The target is the cupin domain-containing protein from Nonomuraea typhae.

Target sequence: MTREPSDVQILNVDEVEPVEVVPGIVRRRLPATPWARGWMYDFAPGAEWPEEDVHESEERYYVVSGEFIDRGERLGPGSYVVFAPGSRHRPRTETGARMLGITILAPRT

Starting binder, the first template: MNEELKKELSEQVAEKLKGAKNEFEMVKIIAKFMEENIDKFTVEEFFDFHELVSDEYFGGADDPMFRISRIRLRRIIRRYQ

This is the structural model for those sequences.
Amino acid sequence: MTREPSDVQILNVDEVEPVEVVPGIVRRRLPATPWARGWMYDFAPGAEWPEEDVHESEERYYVVSGEFIDRGERLGPGSYVVFAPGSRHRPRTETGARMLGITILAPRT
Amino acid sequence: MNEELKKELSEQVAEKLKGAKNEFEMVKIIAKFMEENIDKFTVEEFFDFHELVSDEYFGGADDPMFRISRIRLRRIIRRYQ
Repeated sequence: MTREPSDVQILNVDEVEPVEVVPGIVRRRLPATPWARGWMYDFAPGAEWPEEDVHESEERYYVVSGEFIDRGERLGPGSYVVFAPGSRHRPRTETGARMLGITILAPRT
Repeated sequence: MNEELKKELSEQVAEKLKGAKNEFEMVKIIAKFMEENIDKFTVEEFFDFHELVSDEYFGGADDPMFRISRIRLRRIIRRYQ
């Protein structure tokens, strides 16, 4: 049986099994490469990330649905956020919300 | 670090993690375990062992849960210096 690596990976995010981060937050691991890692996060109404996160790499997120409150901003669907290394945040939601999170990996030397 | 000790500690923390209800609970369990066993490590071994365990459960150094866990361990080590 011959198996070839694919140069494209396709999945339906909703078919990925979620893991609970804390009560009210689950995340789904998306395909990763040496250059990037991805997660889909679902926050229930009233949920808040458990502690302040301090990014070691560039991080981005895109708000798929609902509204996040983060660094004093209210971020609804379509919001696209880019965090430089060293940035800090602790996202929360009043309404419930979903975001696609991506870490851009820097070479480690 | 002695390979027999490393295996023993790995099995012990794995057993404690079976009761975790979510990833943040795992972070707290790992931190407590590392503090309880701090006298079994040099500083370098302490962080190397934590990385070994966290790679198994969180997916590597750039994972937010690993970052939270590592910050907790840095605070622990400071109390013993």

All structures and binding outcomes here are computational estimates from predicted interfaces; none has been measured.

## Trial 1: positions 59, 63 and 72

Introduced into the binder, Gly59 to Gln, Asp63 to Asn and Arg72 to Lys together give a predicted affinity that is compromised. The template stays as it is. Binder loop residue Asp63 forms a salt bridge with target Arg27, whereas Asn63 keeps only a hydrogen bond. Gln59 gains a backbone hydrogen bond to target Arg29, and Lys72 preserves the helix 4 salt bridge with target Glu51. The lost charge opposite Arg27 may contribute, but the three mutations are not separated.

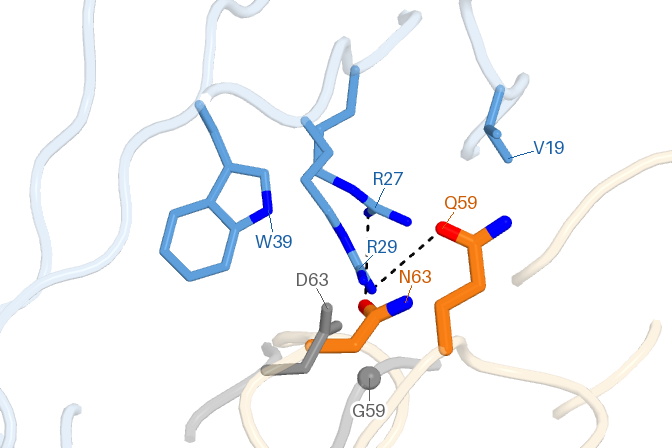
Asp63 to Asn and Gly59 to Gln, with the old side chains gray, the new ones orange, and target Val19, Arg27, Arg29 and Trp39 blue. Here and below, any dashes link polar atoms that lie close in one sampled model; the text follows the consensus of the predictions, so the two can differ.

## Trial 2: positions 24 and 65

Should the binder carry Phe24 to His and Met65 to Phe, its predicted affinity for the target will fall sharply. Neither is kept. Phe24, on helix 2, packs against target Val22, Pro50 and Glu51. His24 still touches Val22 and Pro50, and hydrogen-bonds to Glu51. On helix 4, Phe65 keeps Met65's contacts with target Val21 and Trp49 and adds Arg27 and Pro50. His is smaller and more polar than Phe, perhaps a poorer match for Val22 and Pro50, but the contacts do not explain so large a drop.

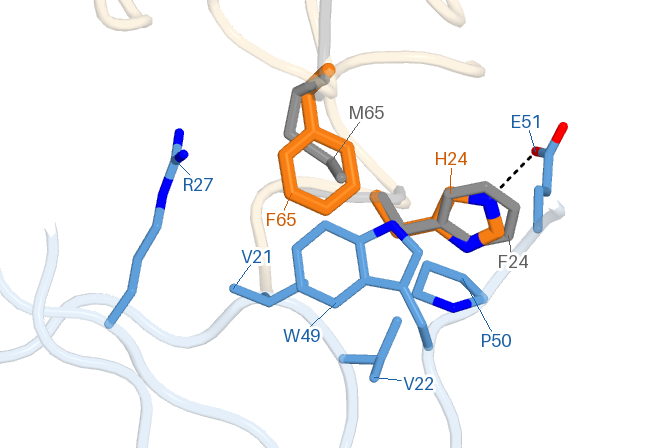
Phe24 to His and Met65 to Phe beside target Val21, Val22, Arg27, Trp49, Pro50 and Glu51.

## Trial 3: positions 23 and 64

With Glu23 to Asp and Pro64 to Lys in place, the binder is predicted to underperform the template by a wide margin, so the template stands. Glu23, on helix 2, packs on target Val19, pairs through its backbone with Glu20 and Val21, and forms a salt bridge with Arg27. Asp23 keeps the salt bridge and the Glu20 pairing but loses the rest. Lys64, on helix 4, stays on target Trp49 and gains Tyr41 plus salt bridges with Asp53 and Glu59. Asp's shorter side chain may explain the lost Val19 contact; the new salt bridges evidently do not compensate.

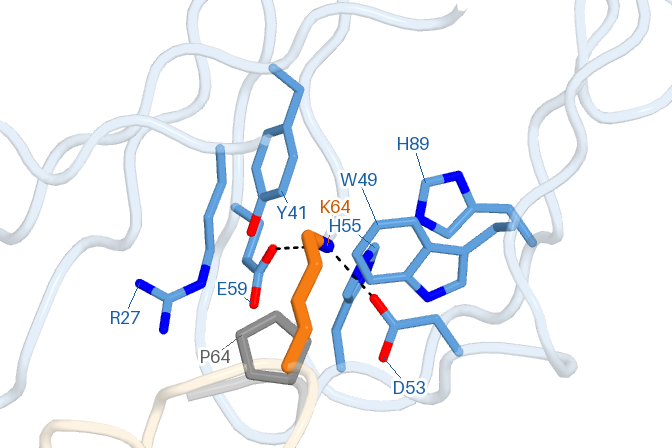
Pro64 to Lys, with target Arg27, Tyr41, Trp49, Asp53, His55, Glu59 and His89.

## Trial 4: positions 24 and 64

Swapped into the template, the Phe24 to Ile and Pro64 to Leu changes are predicted to impair binding to the target severely. They are dropped. In the template, Phe24 packs on target Val22, Pro50 and Glu51, while Pro64 packs on Trp49. The model cannot place either replacement reliably, so their new contacts cannot be read. Losing the aromatic ring at 24 may matter, but the pair leaves that open.

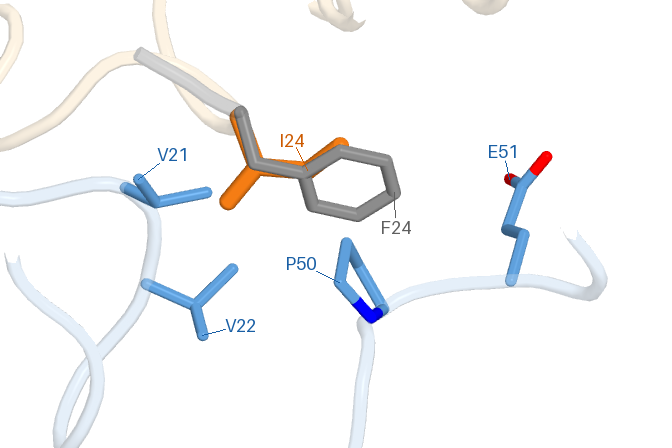
Phe24 to Ile near target Val21, Val22, Pro50 and Glu51.

## Trial 5: positions 24, 63 and 67

Introduced into the binder, Phe24 to Trp, Asp63 to Val and Arg67 to Lys give a predicted affinity that is badly compromised. The template is unchanged. Trp24 retains all of Phe24's target contacts. Val63, however, loses the salt bridge with target Arg27, and Lys67 merely packs on Asp53, where helix 4's Arg67 had salt bridges with both Asp53 and Glu59. The whole binder also shifts, and Pro64 leaves target Trp49. Uncharged Val cannot pair with Arg27, a likely part of the loss.

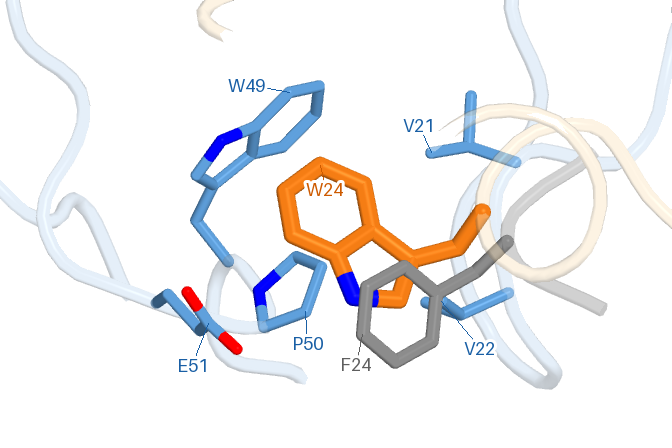
Phe24 to Trp, with target Val21, Val22, Trp49, Pro50 and Glu51.

## Trial 6: positions 21, 22 and 63

Should the binder carry Lys21 to Tyr, Asn22 to Leu and Asp63 to Ser, its affinity for the target is predicted to fall steeply. The template remains. Loop residue Asn22 hydrogen-bonds to target Glu20 and packs on Glu20, Val21 and Val22; neighboring Lys21 only grazes Glu20. None of the three new residues has a dependable predicted placement. Ser63 lacks the negative charge that Asp63 offers Arg27, one plausible weakness among three mutations.

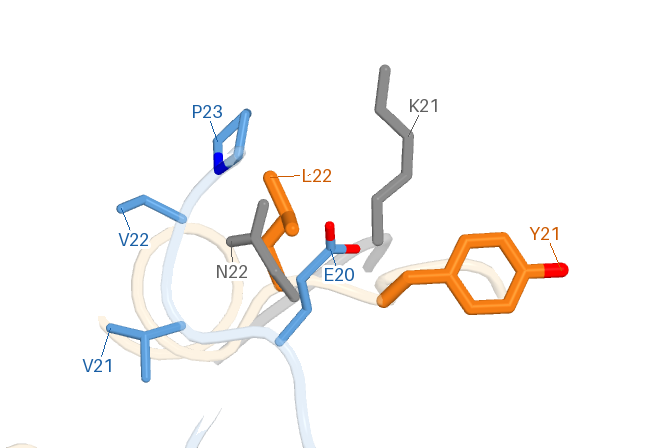
Asn22 to Leu and Lys21 to Tyr around target Glu20, Val21, Val22 and Pro23.

## Trial 7: positions 61 and 72

With Ala61 to Tyr and Arg72 to Tyr in place, the binder is predicted to roughly match the template, which is retained. Loop residue Ala61 hardly meets target Glu56; Tyr61 hydrogen-bonds to it and packs on Arg108. On helix 4, Tyr72 replaces Arg72's salt bridge with target Glu51 by a hydrogen bond and packing. Tyr combines a polar hydroxyl with a broad ring, which may offset the lost charge.

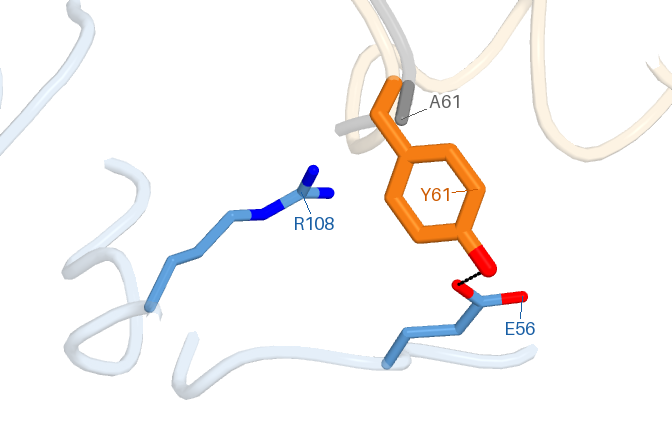
Ala61 to Tyr beside target Glu56 and Arg108.

## Trial 8: positions 23 and 63

Swapped into the template, the Glu23 to Ala and Asp63 to Lys changes are predicted to impair binding to the target heavily. Neither goes forward. Glu23 and Asp63 both form salt bridges with target Arg27 in the template. The mutant's new residues have no trustworthy modelled position. Ala23 removes one negative charge and Lys63 reverses the other, which probably suits positive Arg27 poorly.

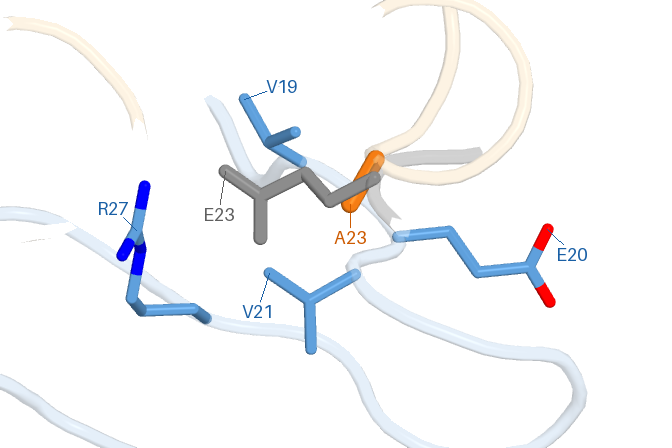
Glu23 to Ala near target Val19, Glu20, Val21 and Arg27.

## Trial 9: positions 23 and 61

Introduced into the binder, Glu23 to Asp and Ala61 to Gln give a predicted affinity that is strongly compromised. The template holds its place. Asp23 again keeps its salt bridge with target Arg27 and its backbone pairing with Glu20, but loses Val19 and the pairing with Val21. Gln61 touches target Glu56 no more than Ala61 does. Binder Asp63 moves onto target Trp39 and gives up Arg27. The shorter Asp23 may again be a poor fit, though Gln61 could share the blame.

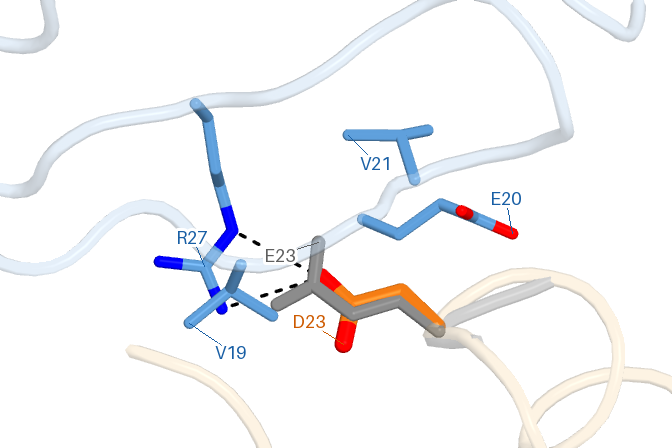
Glu23 to Asp with target Val19, Glu20, Val21 and Arg27.

## Trial 10: positions 61 and 62

Should the binder carry Ala61 to Tyr and Asp62 to Gly, its affinity for the target is predicted to rise. This mutant becomes the template. Tyr61 makes a backbone hydrogen bond to target Arg37, a side-chain hydrogen bond to the backbone of Ala106, and packs on Leu105 and Arg108. Asp62 had bonded to target Ser57 and Arg108 but sat close to Glu56; Gly62 makes only light contacts. Binder Glu51 now forms a salt bridge with target Arg108. Removing the like charge near Glu56 may help, but the two mutations share the gain.

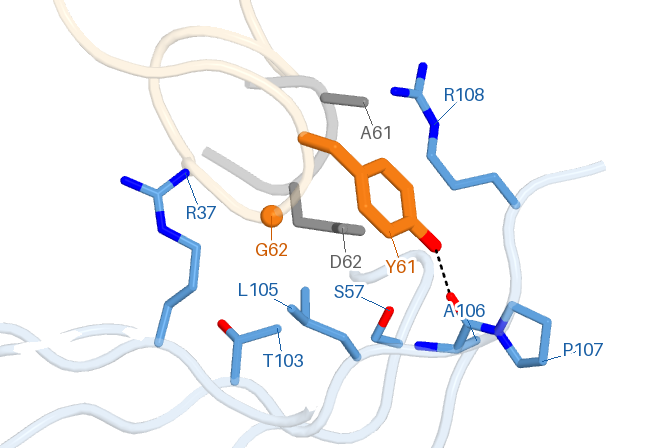
Asp62 to Gly and Ala61 to Tyr, with target Arg37, Ser57, Thr103, Leu105, Ala106, Pro107 and Arg108.

## Trial 11: positions 22 and 51

With Asn22 to Thr and Glu51 to Leu in place, the binder is predicted to perform about as well as the template, which stays. Thr22 still packs on target Glu20, Val21 and Val22 but loses the hydrogen bond to Glu20. Leu51, on helix 3, loses the salt bridge between binder Glu51 and target Arg108. Thr's similar size may preserve the packing at 22; the contacts do not show why losing both polar links costs so little.

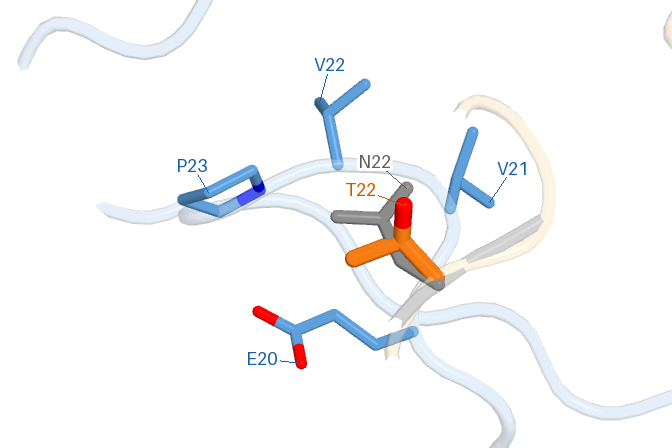
Asn22 to Thr beside target Glu20, Val21, Val22 and Pro23.

## Trial 12: positions 68 and 72

Swapped into the template, the Ile68 to Phe and Arg72 to Tyr changes are predicted to boost binding to the target. Both are carried forward. On helix 4, Ile68 only skims target Trp49 and Glu51, whereas Phe68 packs on Trp49, Pro50, Glu51 and Asp53. Tyr72 exchanges a salt bridge with target Glu51 for a hydrogen bond and packing. Phe's larger aromatic surface plausibly suits the area around Trp49, though Tyr72 arrives with it.

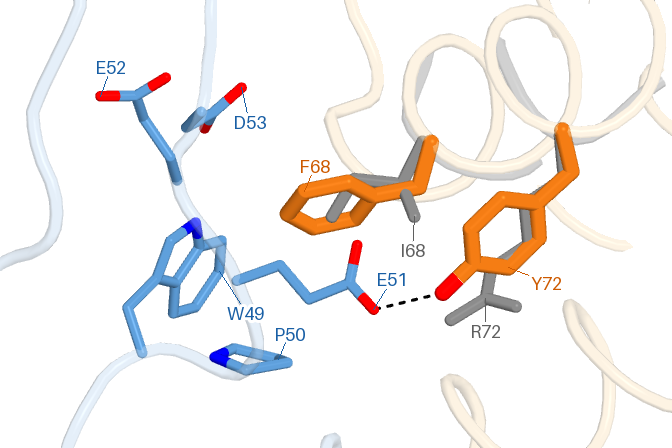
Ile68 to Phe and Arg72 to Tyr near target Trp49, Pro50, Glu51, Glu52 and Asp53.

## Trial 13: positions 56, 57 and 58

Introduced into the binder, Glu56 to Val, Tyr57 to Thr and Phe58 to Trp give a predicted affinity that is improved. The mutant is the new template. These residues lie on helix 3. Binder position 56 has no steady target contact before or after, and Thr57 loses only Tyr57's faint touch on target Arg29. Trp58 keeps the same backbone hydrogen bonds to Arg29 and Arg37. The contacts therefore do not explain the gain.

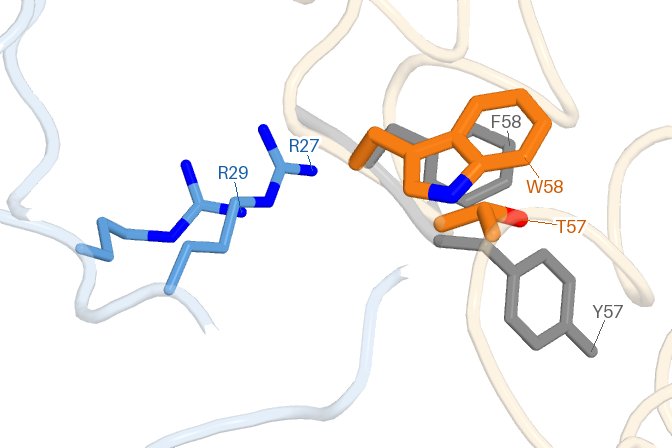
Phe58 to Trp and Tyr57 to Thr, with target Arg27 and Arg29.

## Trial 14: positions 22 and 68

Should the binder carry Asn22 to Val and Phe68 to Asn, its affinity for the target is predicted to fall by a large amount. The template is kept. Val22 maintains Asn22's packing but not its hydrogen bond to target Glu20. Phe68 packs on target Trp49, Glu51 and Asp53; Asn68 only brushes Glu51 and Glu52. Small, polar Asn offers little to Trp49, a likely contributor.

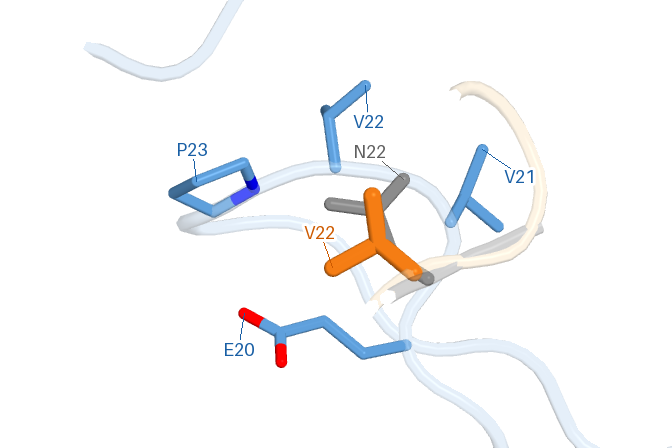
Asn22 to Val near target Glu20, Val21, Val22 and Pro23.

## Trial 15: positions 58, 62 and 67

With Trp58 to Phe, Gly62 to Ala and Arg67 to Leu in place, the binder is predicted to underperform the template, which remains. Leu67 packs on target Glu56 but loses Arg67's salt bridges with Asp53 and Glu59 and its contact with His55. Phe58 loses the backbone hydrogen bond to target Arg37, and Ala62 trades one to Thr103 for packing. Leu has no charge to offer the acidic pair, which may account for part of the fall.

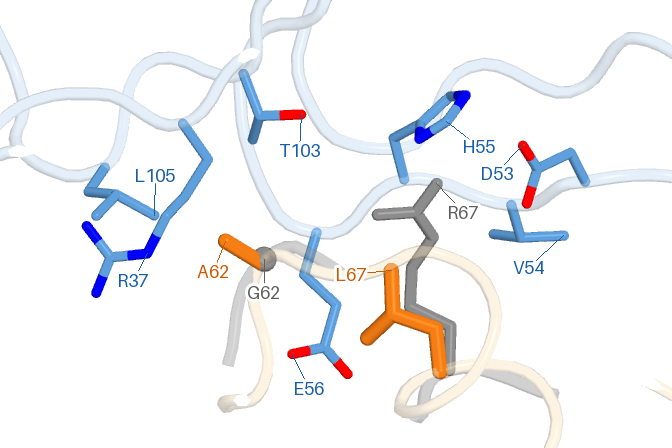
Gly62 to Ala and Arg67 to Leu around target Arg37, Asp53, Val54, His55, Glu56, Thr103 and Leu105.

## Trial 16: positions 13, 62 and 68

Swapped into the template, the Val13 to Leu, Gly62 to Asp and Phe68 to Ile changes are predicted to impair binding to the target. None is adopted. Position 13, on helix 1, lacks steady target contact either way. Asp62 regains target Ser57 and Leu105 but sits near Glu56, and loses Gly62's backbone hydrogen bond to Thr103. Ile68 packs only on Glu51. Backbone hydrogen bonds from binder Trp58, Gly59 and Gly60 to target Arg37 also vanish. Like charges at Asp62 and Glu56 may be unfavorable.

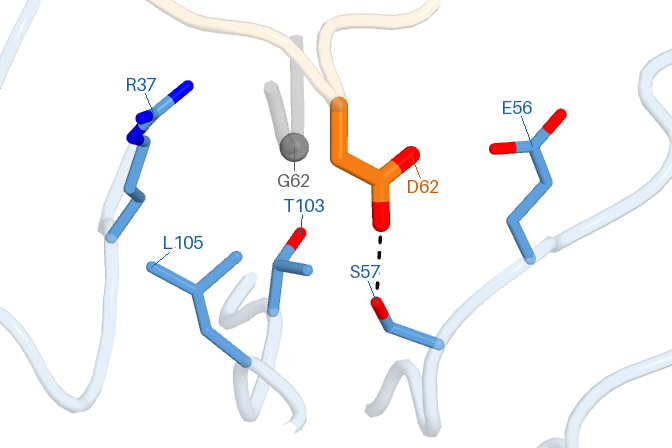
Gly62 to Asp with target Arg37, Glu56, Ser57, Thr103 and Leu105.

## Trial 17: positions 23, 64 and 67

Introduced into the binder, Glu23 to Phe, Pro64 to Ser and Arg67 to Lys give a predicted affinity that is drastically compromised. The template is untouched. It has Glu23 paired with target Arg27, Pro64 packed on Trp39 and Trp49, and Arg67 bridging to Asp53 and Glu59. The replacements cannot be positioned with confidence. Phe23 cannot supply the charge that Glu23 gives Arg27, one possible cause.

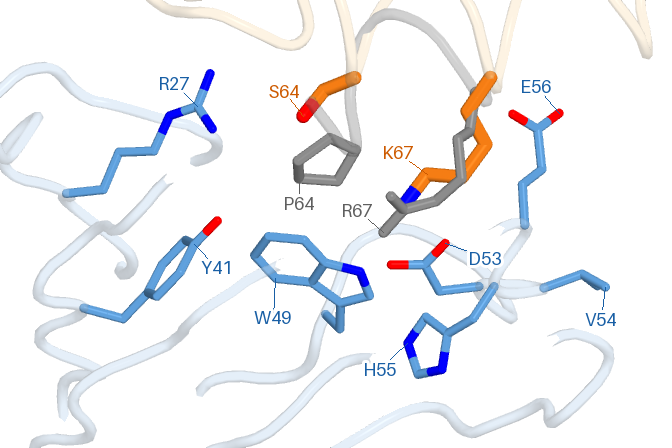
Arg67 to Lys and Pro64 to Ser, the mutant laid onto the earlier design's pose, with target Arg27, Tyr41, Trp49, Asp53, Val54, His55 and Glu56.

## Trial 18: positions 24 and 67

Should the binder carry Phe24 to Ile and Arg67 to His, its affinity for the target is predicted to fall. The template persists. Ile24 keeps the backbone pairing with target Val21 and packs on Val21, Val22 and Pro50, but leaves Glu51. His67 barely reaches target Glu56, losing the salt bridges with Asp53 and Glu59. His is smaller than Arg and less reliably charged, which may weaken this acidic contact.

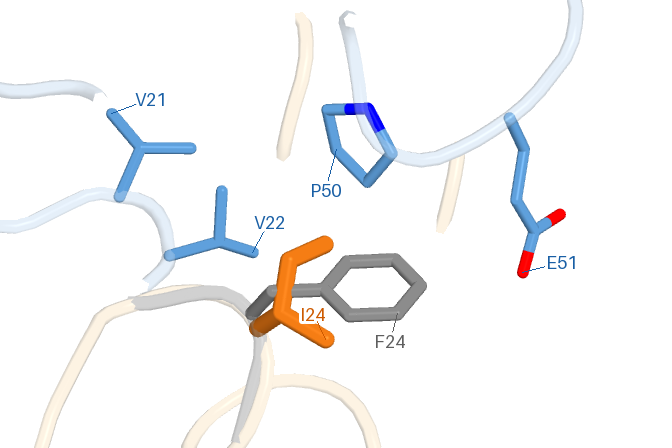
Phe24 to Ile beside target Val21, Val22, Pro50 and Glu51.

## Trial 19: positions 3 and 68

With Glu3 to Lys and Phe68 to Met in place, the binder is predicted to underperform the template, so neither is kept. Position 3, on helix 1, has no steady target contact in either form. Met68 packs on target Pro50 but gives up Trp49, Glu51 and Asp53, while binder Arg67 leaves His55. Met lacks Phe's aromatic ring, a plausible reason for the loss.

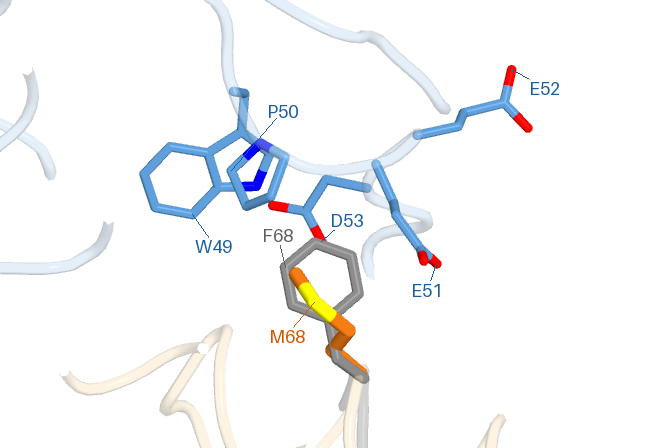
Phe68 to Met near target Trp49, Pro50, Glu51, Glu52 and Asp53.

## The overall best

The best design is the mutant from trial 13, which joins its three mutations to Tyr61, Gly62, Phe68 and Tyr72. It is predicted to bind far better than the starting binder.

Final binder: MNEELKKELSEQVAEKLKGAKNEFEMVKIIAKFMEENIDKFTVEEFFDFHELVSDVTWGGYGDPMFRFSRIYLRRIIRRYQ

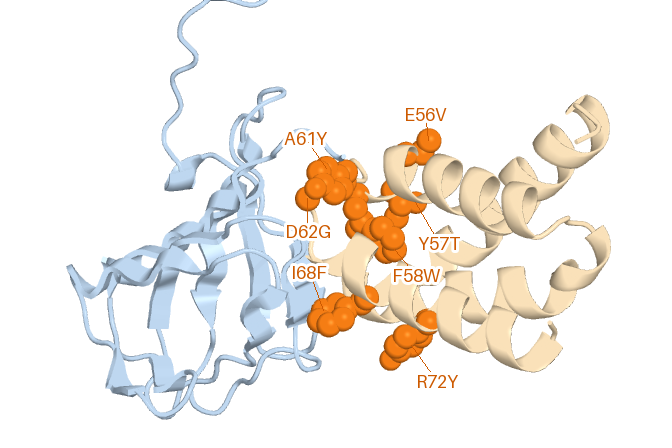
The whole final complex, with the target pale blue, the binder pale orange, and side chains that differ from the start as orange spheres.

## What this target wants from a binder

The predictions favor acidic residues facing target Arg27: Glu23 and Asp63. Every replacement tried at either position loses, always in company. Even Asp23, which keeps the charge, does poorly, so length may matter too.

They favor Arg67 opposite target Asp53 and Glu59; Lys, Leu and His all accompany losses. Around Trp49 and Pro50, they favor Phe68 over Ile, Asn or Met, along with Phe24 and Pro64. Trp24 keeps its contacts, so its losing trial does not condemn it.

In the loop, Tyr61 with Gly62 looks favorable, while an acid at 62 risks crowding target Glu56. Tyr72 is tolerated opposite target Glu51. At 22, Asn or Thr appears acceptable; Leu and Val appear only in losing combinations. The benefit of Val56, Thr57 and Trp58 remains unexplained.

Above all, avoid removing or reversing charge at the salt bridges, or putting a small polar residue against Trp49. Because every trial combines mutations, these are leanings, not isolated effects.